Mutating a minibinder against a MarR family regulator from Dehalococcoides

The binder covers a broad, mostly helical surface of this MarR family transcriptional regulator, where hydrophobic patches sit among charged side chains. The binder itself has 63 residues and three helices.

Target sequence: MTHTLKLSTFDIWGIIMQARAVAYNVRRKELIEQDLTPEQAGILSILHKGKNRIITPALIAKEYLREPHTISVILKRMEEKGLIALNKNLTRRNMIRVTLTEKGDAARADAFRLDRTSKLFKNLSDDETKTLYSLLTKVMANAAEALAESESDANRDLSIFHEYDNKIQSENFP

Starting binder: MLSEEDLAFLADYGAFDGILTKAAKEAYYIAKKKGMSPEDIPKYVEKAIDYAFEKMIKSLEKN

Folding the sequences together gives this model.
């Protein structure tokens, strides 16, 4: 009789937690070589992707889903390292624009070579990668029910998903 | 499709956890209010997660 691996819910939860921890440590180790934290690498990527627009600490805090003070501390450290510039926008008084320096752009490029992180997935085919993504998103979708039952949220922001839902209801916007 | 770099960016960003959790919870609430079947709710939420990924990237790249 061939073995059928039967995994409990707790077994699956456990391997996800371990896989996350291992993947995070691999990424952190490769970023240390660039004297970066994951948050700093993420901010460098935001600035790179947003080079054609004005990026402010408030925008970063919103996209990072973090308190503005926390973002301000990170940005000051990045400025001290020469990775970014904090410029008061002389056209709009009291607005701070965050921009990449040449050093910051080079650090971003190095951080996203993914020399160590890419090795986590080398033995996965494209189909296996797509399946992994699909399976993980199913797990995340199931978590929504559990999280929704734990709390009533009087200030629940539904605006982004009303947009999504309206788009689906209208079927297309030709 | 998100590139390997875009996925690493989202994971590094930390907001990945927050944005996806928020997307999943809000999509679930909407699906329940609409009376979707148990088979359809997970599919709806999965698509909302994909939408959240794409919207974040697009917001950074455009105006």
């Amino acid at each position: 009789m061939t073995h059928t691996l039967k995994l409990s819910t707790f077994d699956i939860w456990g391997i996800i937690m371990q896989a996350r921890a291992v993947a995070y440590n691999v990424r952190r180790k490769e970023l240390i070589e660039q004297d970066l934290t994951p948050e700093q690498a993420g901010i460098l990527s935001i600035l790179h992707k947003g080079k054609n627009r004005i990026i402010t600490p408030a925008l970063i805090a919103k996209e990072y889903l973090r308190e503005p003070h926390t973002i301000s501390v990170i940005l000051k450290r990045m400025e001290e390292k020469g990775l970014i510039a904090l410029n008061k926008n002389l056209t709009r008084r009291n607005m701070i624009r965050v921009t990449l320096t040449e050093k910051g752009d080079a650090a971003r490029a190095d951080a996203f070579r993914l020399d160590r992180t890419s090795k986590l997935f080398k033995n996965l085919s494209d189909d296996e990668t797509k399946t992994l993504y699909s399976l993980l998103t199913k797990v995340m979708a199931n978590a929504a029910e559990a999280l929704a039952e734990s709390e009533s949220d009087a200030n629940r922001d539904l605006s982004i998903f009303h947009e999504y839902d309206n788009k689906i209801q209208s079927e297309n916007f030709p | 499709m998100l590139s390997e770099e875009d996925l690493a960016f989202l994971a590094d960003y930390g907001a990945f956890d927050g944005i996806l959790t928020k997307a999943a919870k809000e999509a679930y609430y909407i699906a329940k209010k609409k009376g979707m079947s148990p088979e359809d709710i997970p599919k709806y939420v999965e698509k909302a997660i994909d939408y959240a990924f794409e919207k974040m990237i697009k917001s950074l790249e455009k105006n």

All structures and effects here come from computational prediction, so real binding may differ. Each variant mutates the incumbent, the best binder so far, and is compared with it.

F9H, in helix 1, leaves predicted binding about the same. The phenylalanine lies against target G42, S45, I46, K49 and F112. Histidine keeps only S45 and F112 but hydrogen bonds to S45, which may offset the lost packing. F9 stays.

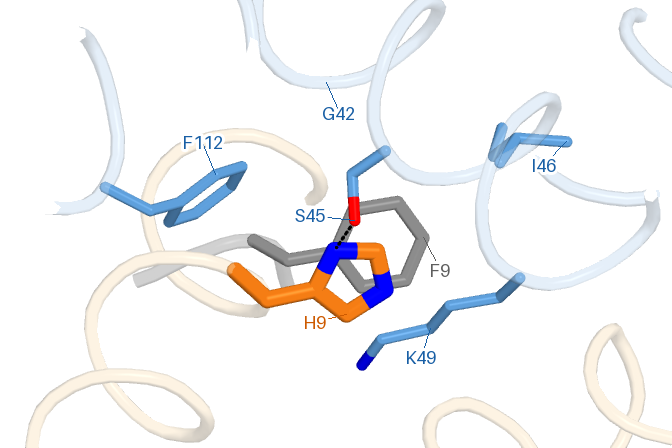
F9H near target S45, I46 and F112, with the old side chain gray, the new one orange and target residues blue. In every panel, a dashed line is a polar contact in that particular model; the discussion ignores those that don't recur across predictions.

D6G in helix 1 with I30E in helix 2 is predicted to diminish binding. D6 forms a salt bridge with target K49, and I30 rests on target F161 and D165. Removing that bridge or putting an acid beside D165 could each hurt, but the variant cannot be placed reliably on the target, so its contacts are unknown.

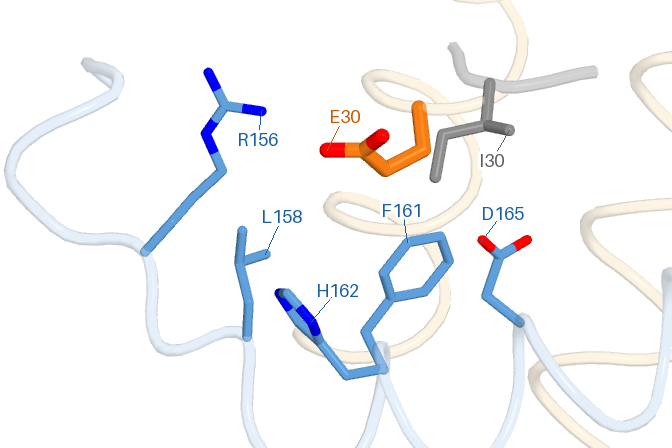
I30E near target L158, F161 and D165.

Y29G in helix 2 and L60V in helix 3 together also diminish predicted binding. Y29 covers target L158, and L60 covers target I46 and K49. Both replacements are smaller and less suited to a helix, though with the binding mode again uncertain, neither can be singled out.

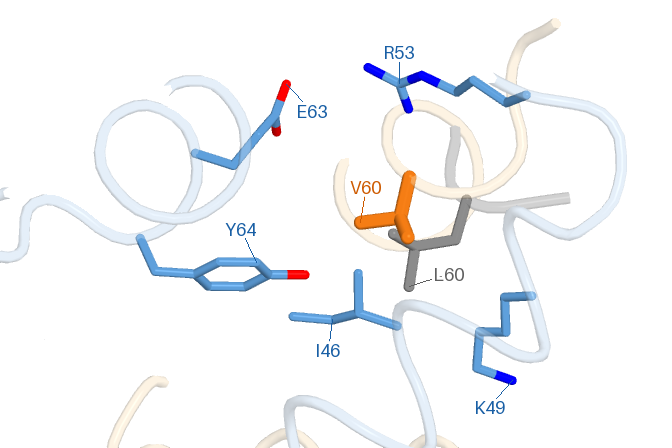
L60V near target I46, K49 and E63.

E46N, in helix 3, is predicted to boost binding and gives a new incumbent. Glutamate touches target T137, while asparagine also packs against target Y133 and hydrogen bonds to it. A shorter, neutral side chain seems to suit this spot.

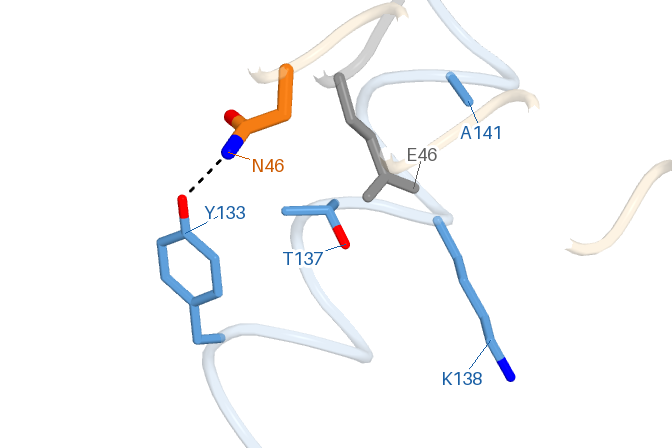
E46N near target Y133 and T137.

With E26D, in helix 2, predicted binding hardly moves. Aspartate escapes the nearby negative charge of target E151 and still touches target F161, but loses target L158. The effects may cancel, and E26 stays.

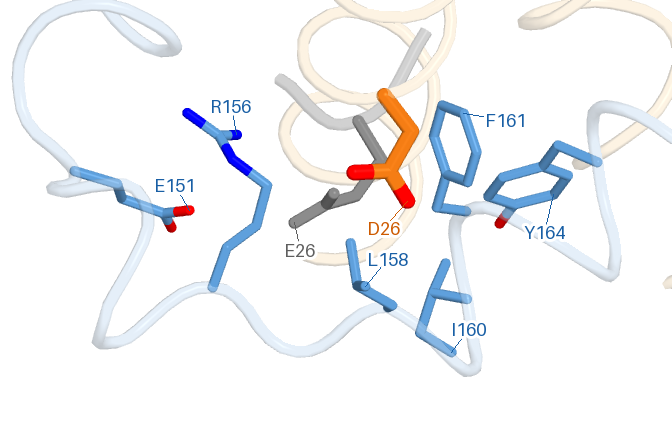
E26D near target E151, L158 and F161.

Y44F plus S59A, both in helix 3, makes no appreciable predicted difference and is not kept. Phenylalanine loses the tyrosine's hydrogen bond to target D165 and its contact with target F173, and only grazes target I168. Alanine retains the hydrogen bond to target R53, which uses the binder's backbone. Neither hydroxyl looks essential.

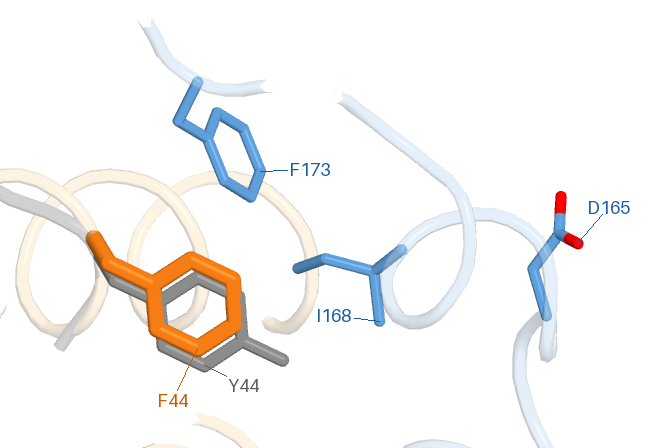
Y44F near target D165, I168 and F173.

A15E, in the loop after helix 1, combined with M56I in helix 3 is predicted to diminish binding. Alanine has no steady partner here, whereas glutamate reaches target L65 and forms a salt bridge with target R66. Isoleucine loses methionine's faint contact with target E63, and binder N46 loses its bond to target Y133. An added salt bridge does not guarantee a better design.

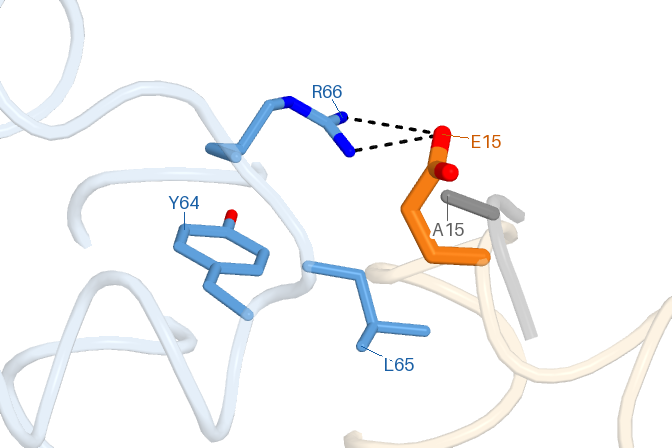
A15E near target Y64, L65 and R66.

Pairing M36Y, in the loop after helix 2, with P42T in helix 3 is predicted to boost binding, and both join the incumbent. Tyrosine keeps methionine's contact with target F173 and adds a hydrogen bond to target Q169. Threonine touches target T137, K138 and A141, just as proline does. Meanwhile, binder N46 switches its hydrogen bond from target Y133 to the T137 backbone, and binder K47 pairs with target E171. Either mutation could be responsible.

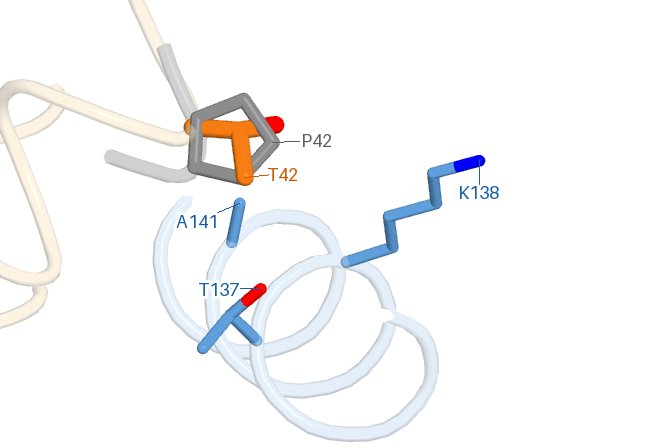
P42T near target T137, K138 and A141.

Predicted binding diminishes with E4L, in helix 1. Leucine packs against target L114, which glutamate only brushes, but binder L60 loses its backbone hydrogen bond to target R53. The local contacts do not explain the decline.

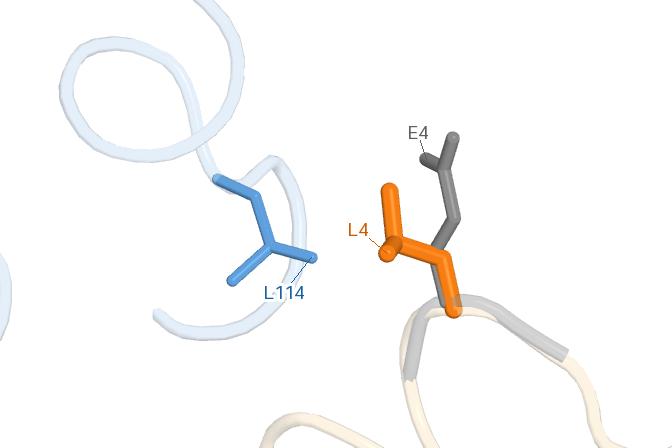
E4L near target L114.

S59K, in helix 3, is predicted to boost binding and is carried forward. Lysine keeps the backbone hydrogen bond to target R53 and is long enough to form a salt bridge with target E63, a plausible source of the gain. Binder F16 and M56 also settle against target L65 and Y64, respectively.

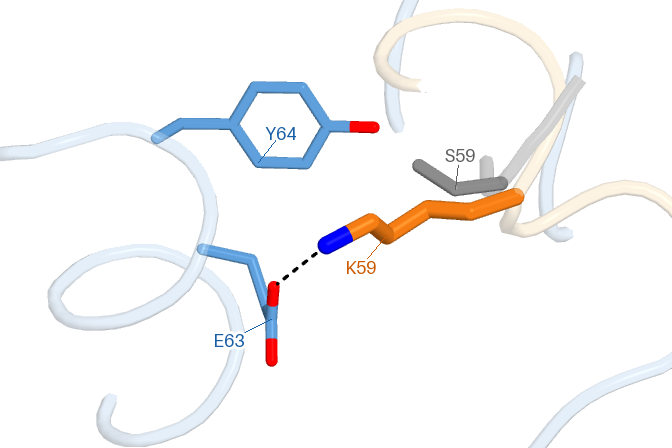
S59K near target E63 and Y64.

Y13T, in the loop after helix 1, together with M56K in helix 3 diminishes predicted binding. Tyrosine contacts target I46, Y64 and R66, with hydrogen bonds to the latter two, while threonine only packs against Y64. Lysine trades methionine's contact with target Y64 for a salt bridge and hydrogen bond to target E63. Lost packing may be the cost, but the pair cannot show which mutation matters.

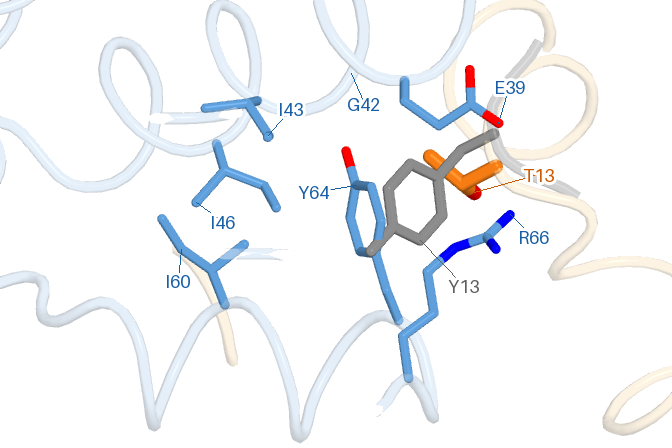
Y13T near target I46, Y64 and R66.

A24T, in helix 2, is predicted to diminish binding sharply. Both side chains touch target A144, but with threonine, binder L20 loses target M140, and binder Y13 and F16 lose interactions with target Y64 and L65. The branched side chain probably crowds a close approach between helices and shifts the binder.

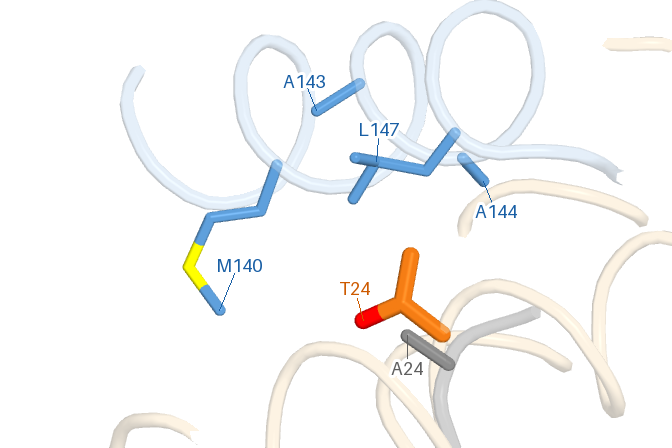
A24T near target M140, A144 and L147.

Combining E4K in helix 1 with Y13T boosts predicted binding, making this the incumbent. Where glutamate grazes target L114, lysine packs against target R113 and L114 and hydrogen bonds to the R113 backbone. Threonine gives up the tyrosine's contacts and sits on target P38 and E39 instead. Since Y13T also appears in a losing pair, its partner mutation evidently matters, although E4K is never tested alone.

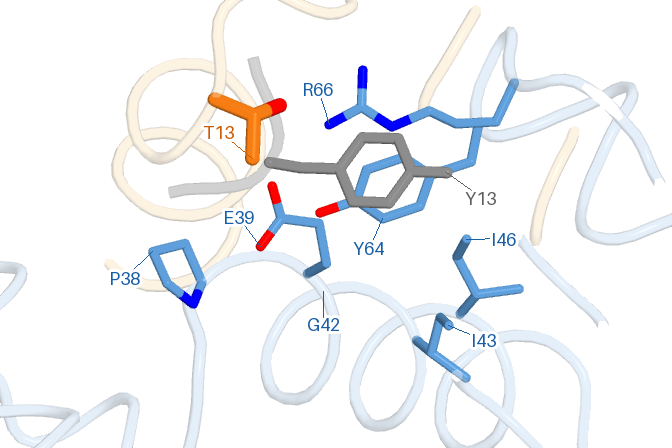
Y13T near target P38, E39 and Y64.

For Y29R, in helix 2, the prediction is diminished binding. Tyrosine lies across target R156 and L158. Arginine hydrogen bonds to the backbone of target A148 and E151, but abandons L158 and brings positive charge close to R156. Those bonds apparently cannot make up for the ring.

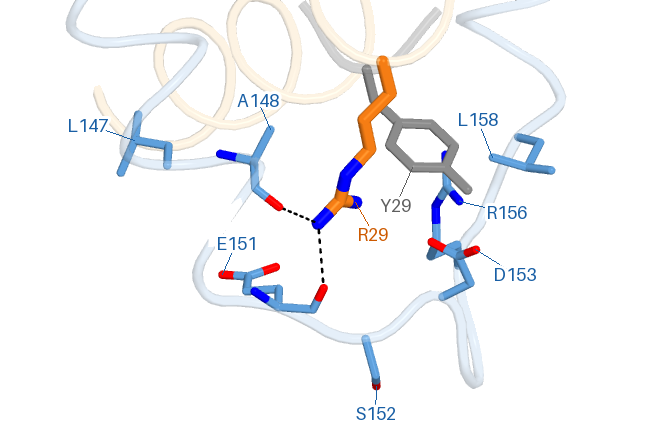
Y29R near target A148, E151, R156 and L158.

Y51F, in helix 3, leaves predicted binding essentially unchanged. Phenylalanine loses the hydrogen bond to target E171, keeps target K167 and exchanges target I168 for Y164. The hydroxyl seems dispensable, but Y51 stays.

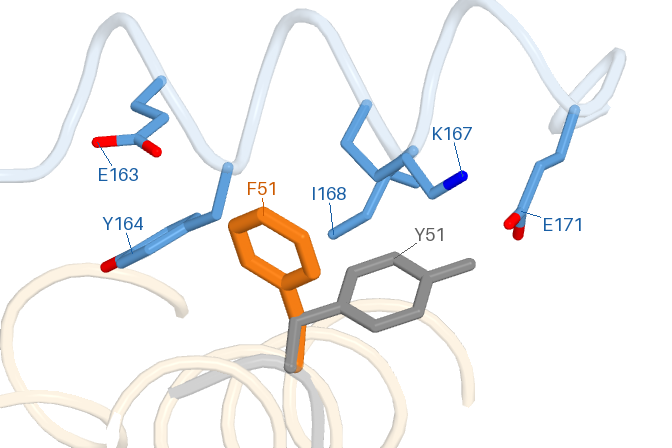
Y51F near target Y164, K167, I168 and E171.

Y29R with K47R in helix 3 is predicted to diminish binding greatly. R29 again leaves target L158 and sits near target R156, despite now forming a salt bridge with target D153. R47 keeps lysine's contacts with target I168 and E171. The repeated loss argues against R29, but these contacts do not explain why it is larger here.

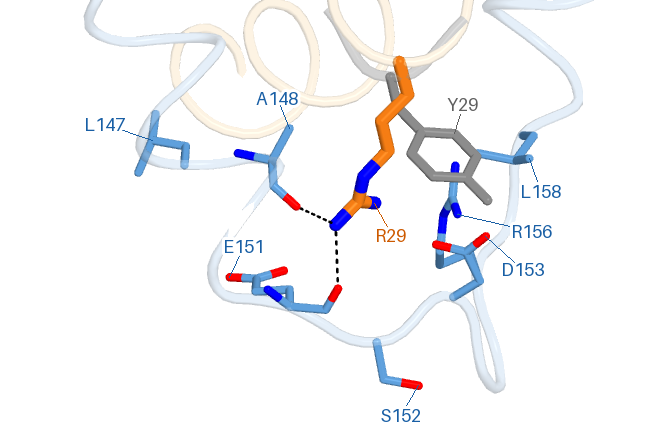
Y29R near target D153, R156 and L158.

N46E and Y51F, both in helix 3, together diminish predicted binding by a wide margin. Glutamate hydrogen bonds to target Y133 but loses asparagine's bond to the target T137 backbone and its contact with target M140. F51 again loses the bond to target E171. Because Y51F alone is neutral and E46N is an earlier gain, glutamate is the likely cause, and a bond to Y133 is evidently not enough.

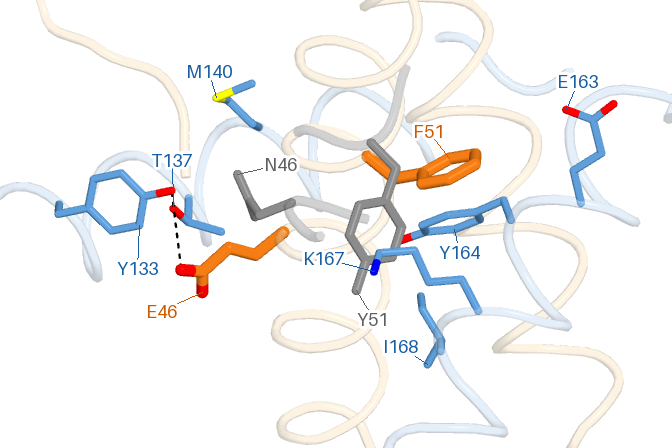
Y51F and N46E near target Y133, T137, M140, Y164 and K167.

The best design overall carries E4K, Y13T, M36Y, P42T, E46N and S59K. It is predicted to bind far better than the start, with a confidently modelled interface.

Final binder: MLSKEDLAFLADTGAFDGILTKAAKEAYYIAKKKGYSPEDITKYVNKAIDYAFEKMIKKLEKN

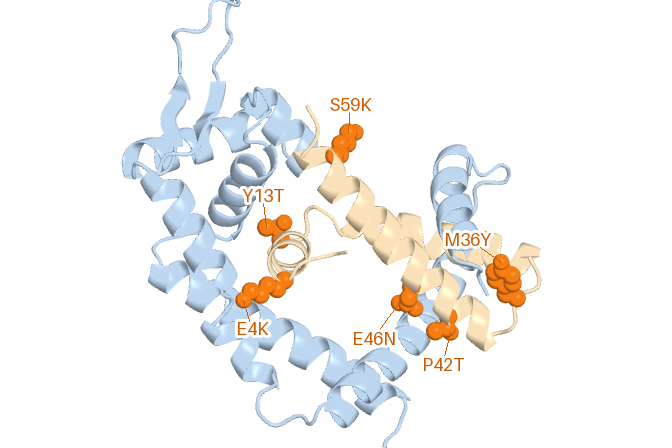
The final complex, with the target pale blue, the binder pale orange and side chains that differ from the start as orange spheres.

The predictions favor a close fit along the target helix running from T137 to A148, with a small alanine at binder position 24 and a neutral asparagine at 46. On the target's hydrophobic residues from L158 to F173, they favor keeping tyrosine at binder position 29. Binder I30, Y44 and Y51 also cover this stretch, and the rings at 44 and 51 can apparently do without their hydroxyls. Binder F9 and L60 cover target I46, with histidine tolerated at 9.

Lysine is favored at binder position 59, near target E63, although that salt bridge is not a steady feature of the final model. K4 with T13, and Y36 with T42, are supported only as pairs. The predictions argue against threonine at binder position 24, glutamate at 46, arginine at 29 and leucine at 4, and against assuming that new hydrogen bonds or salt bridges will repay lost packing.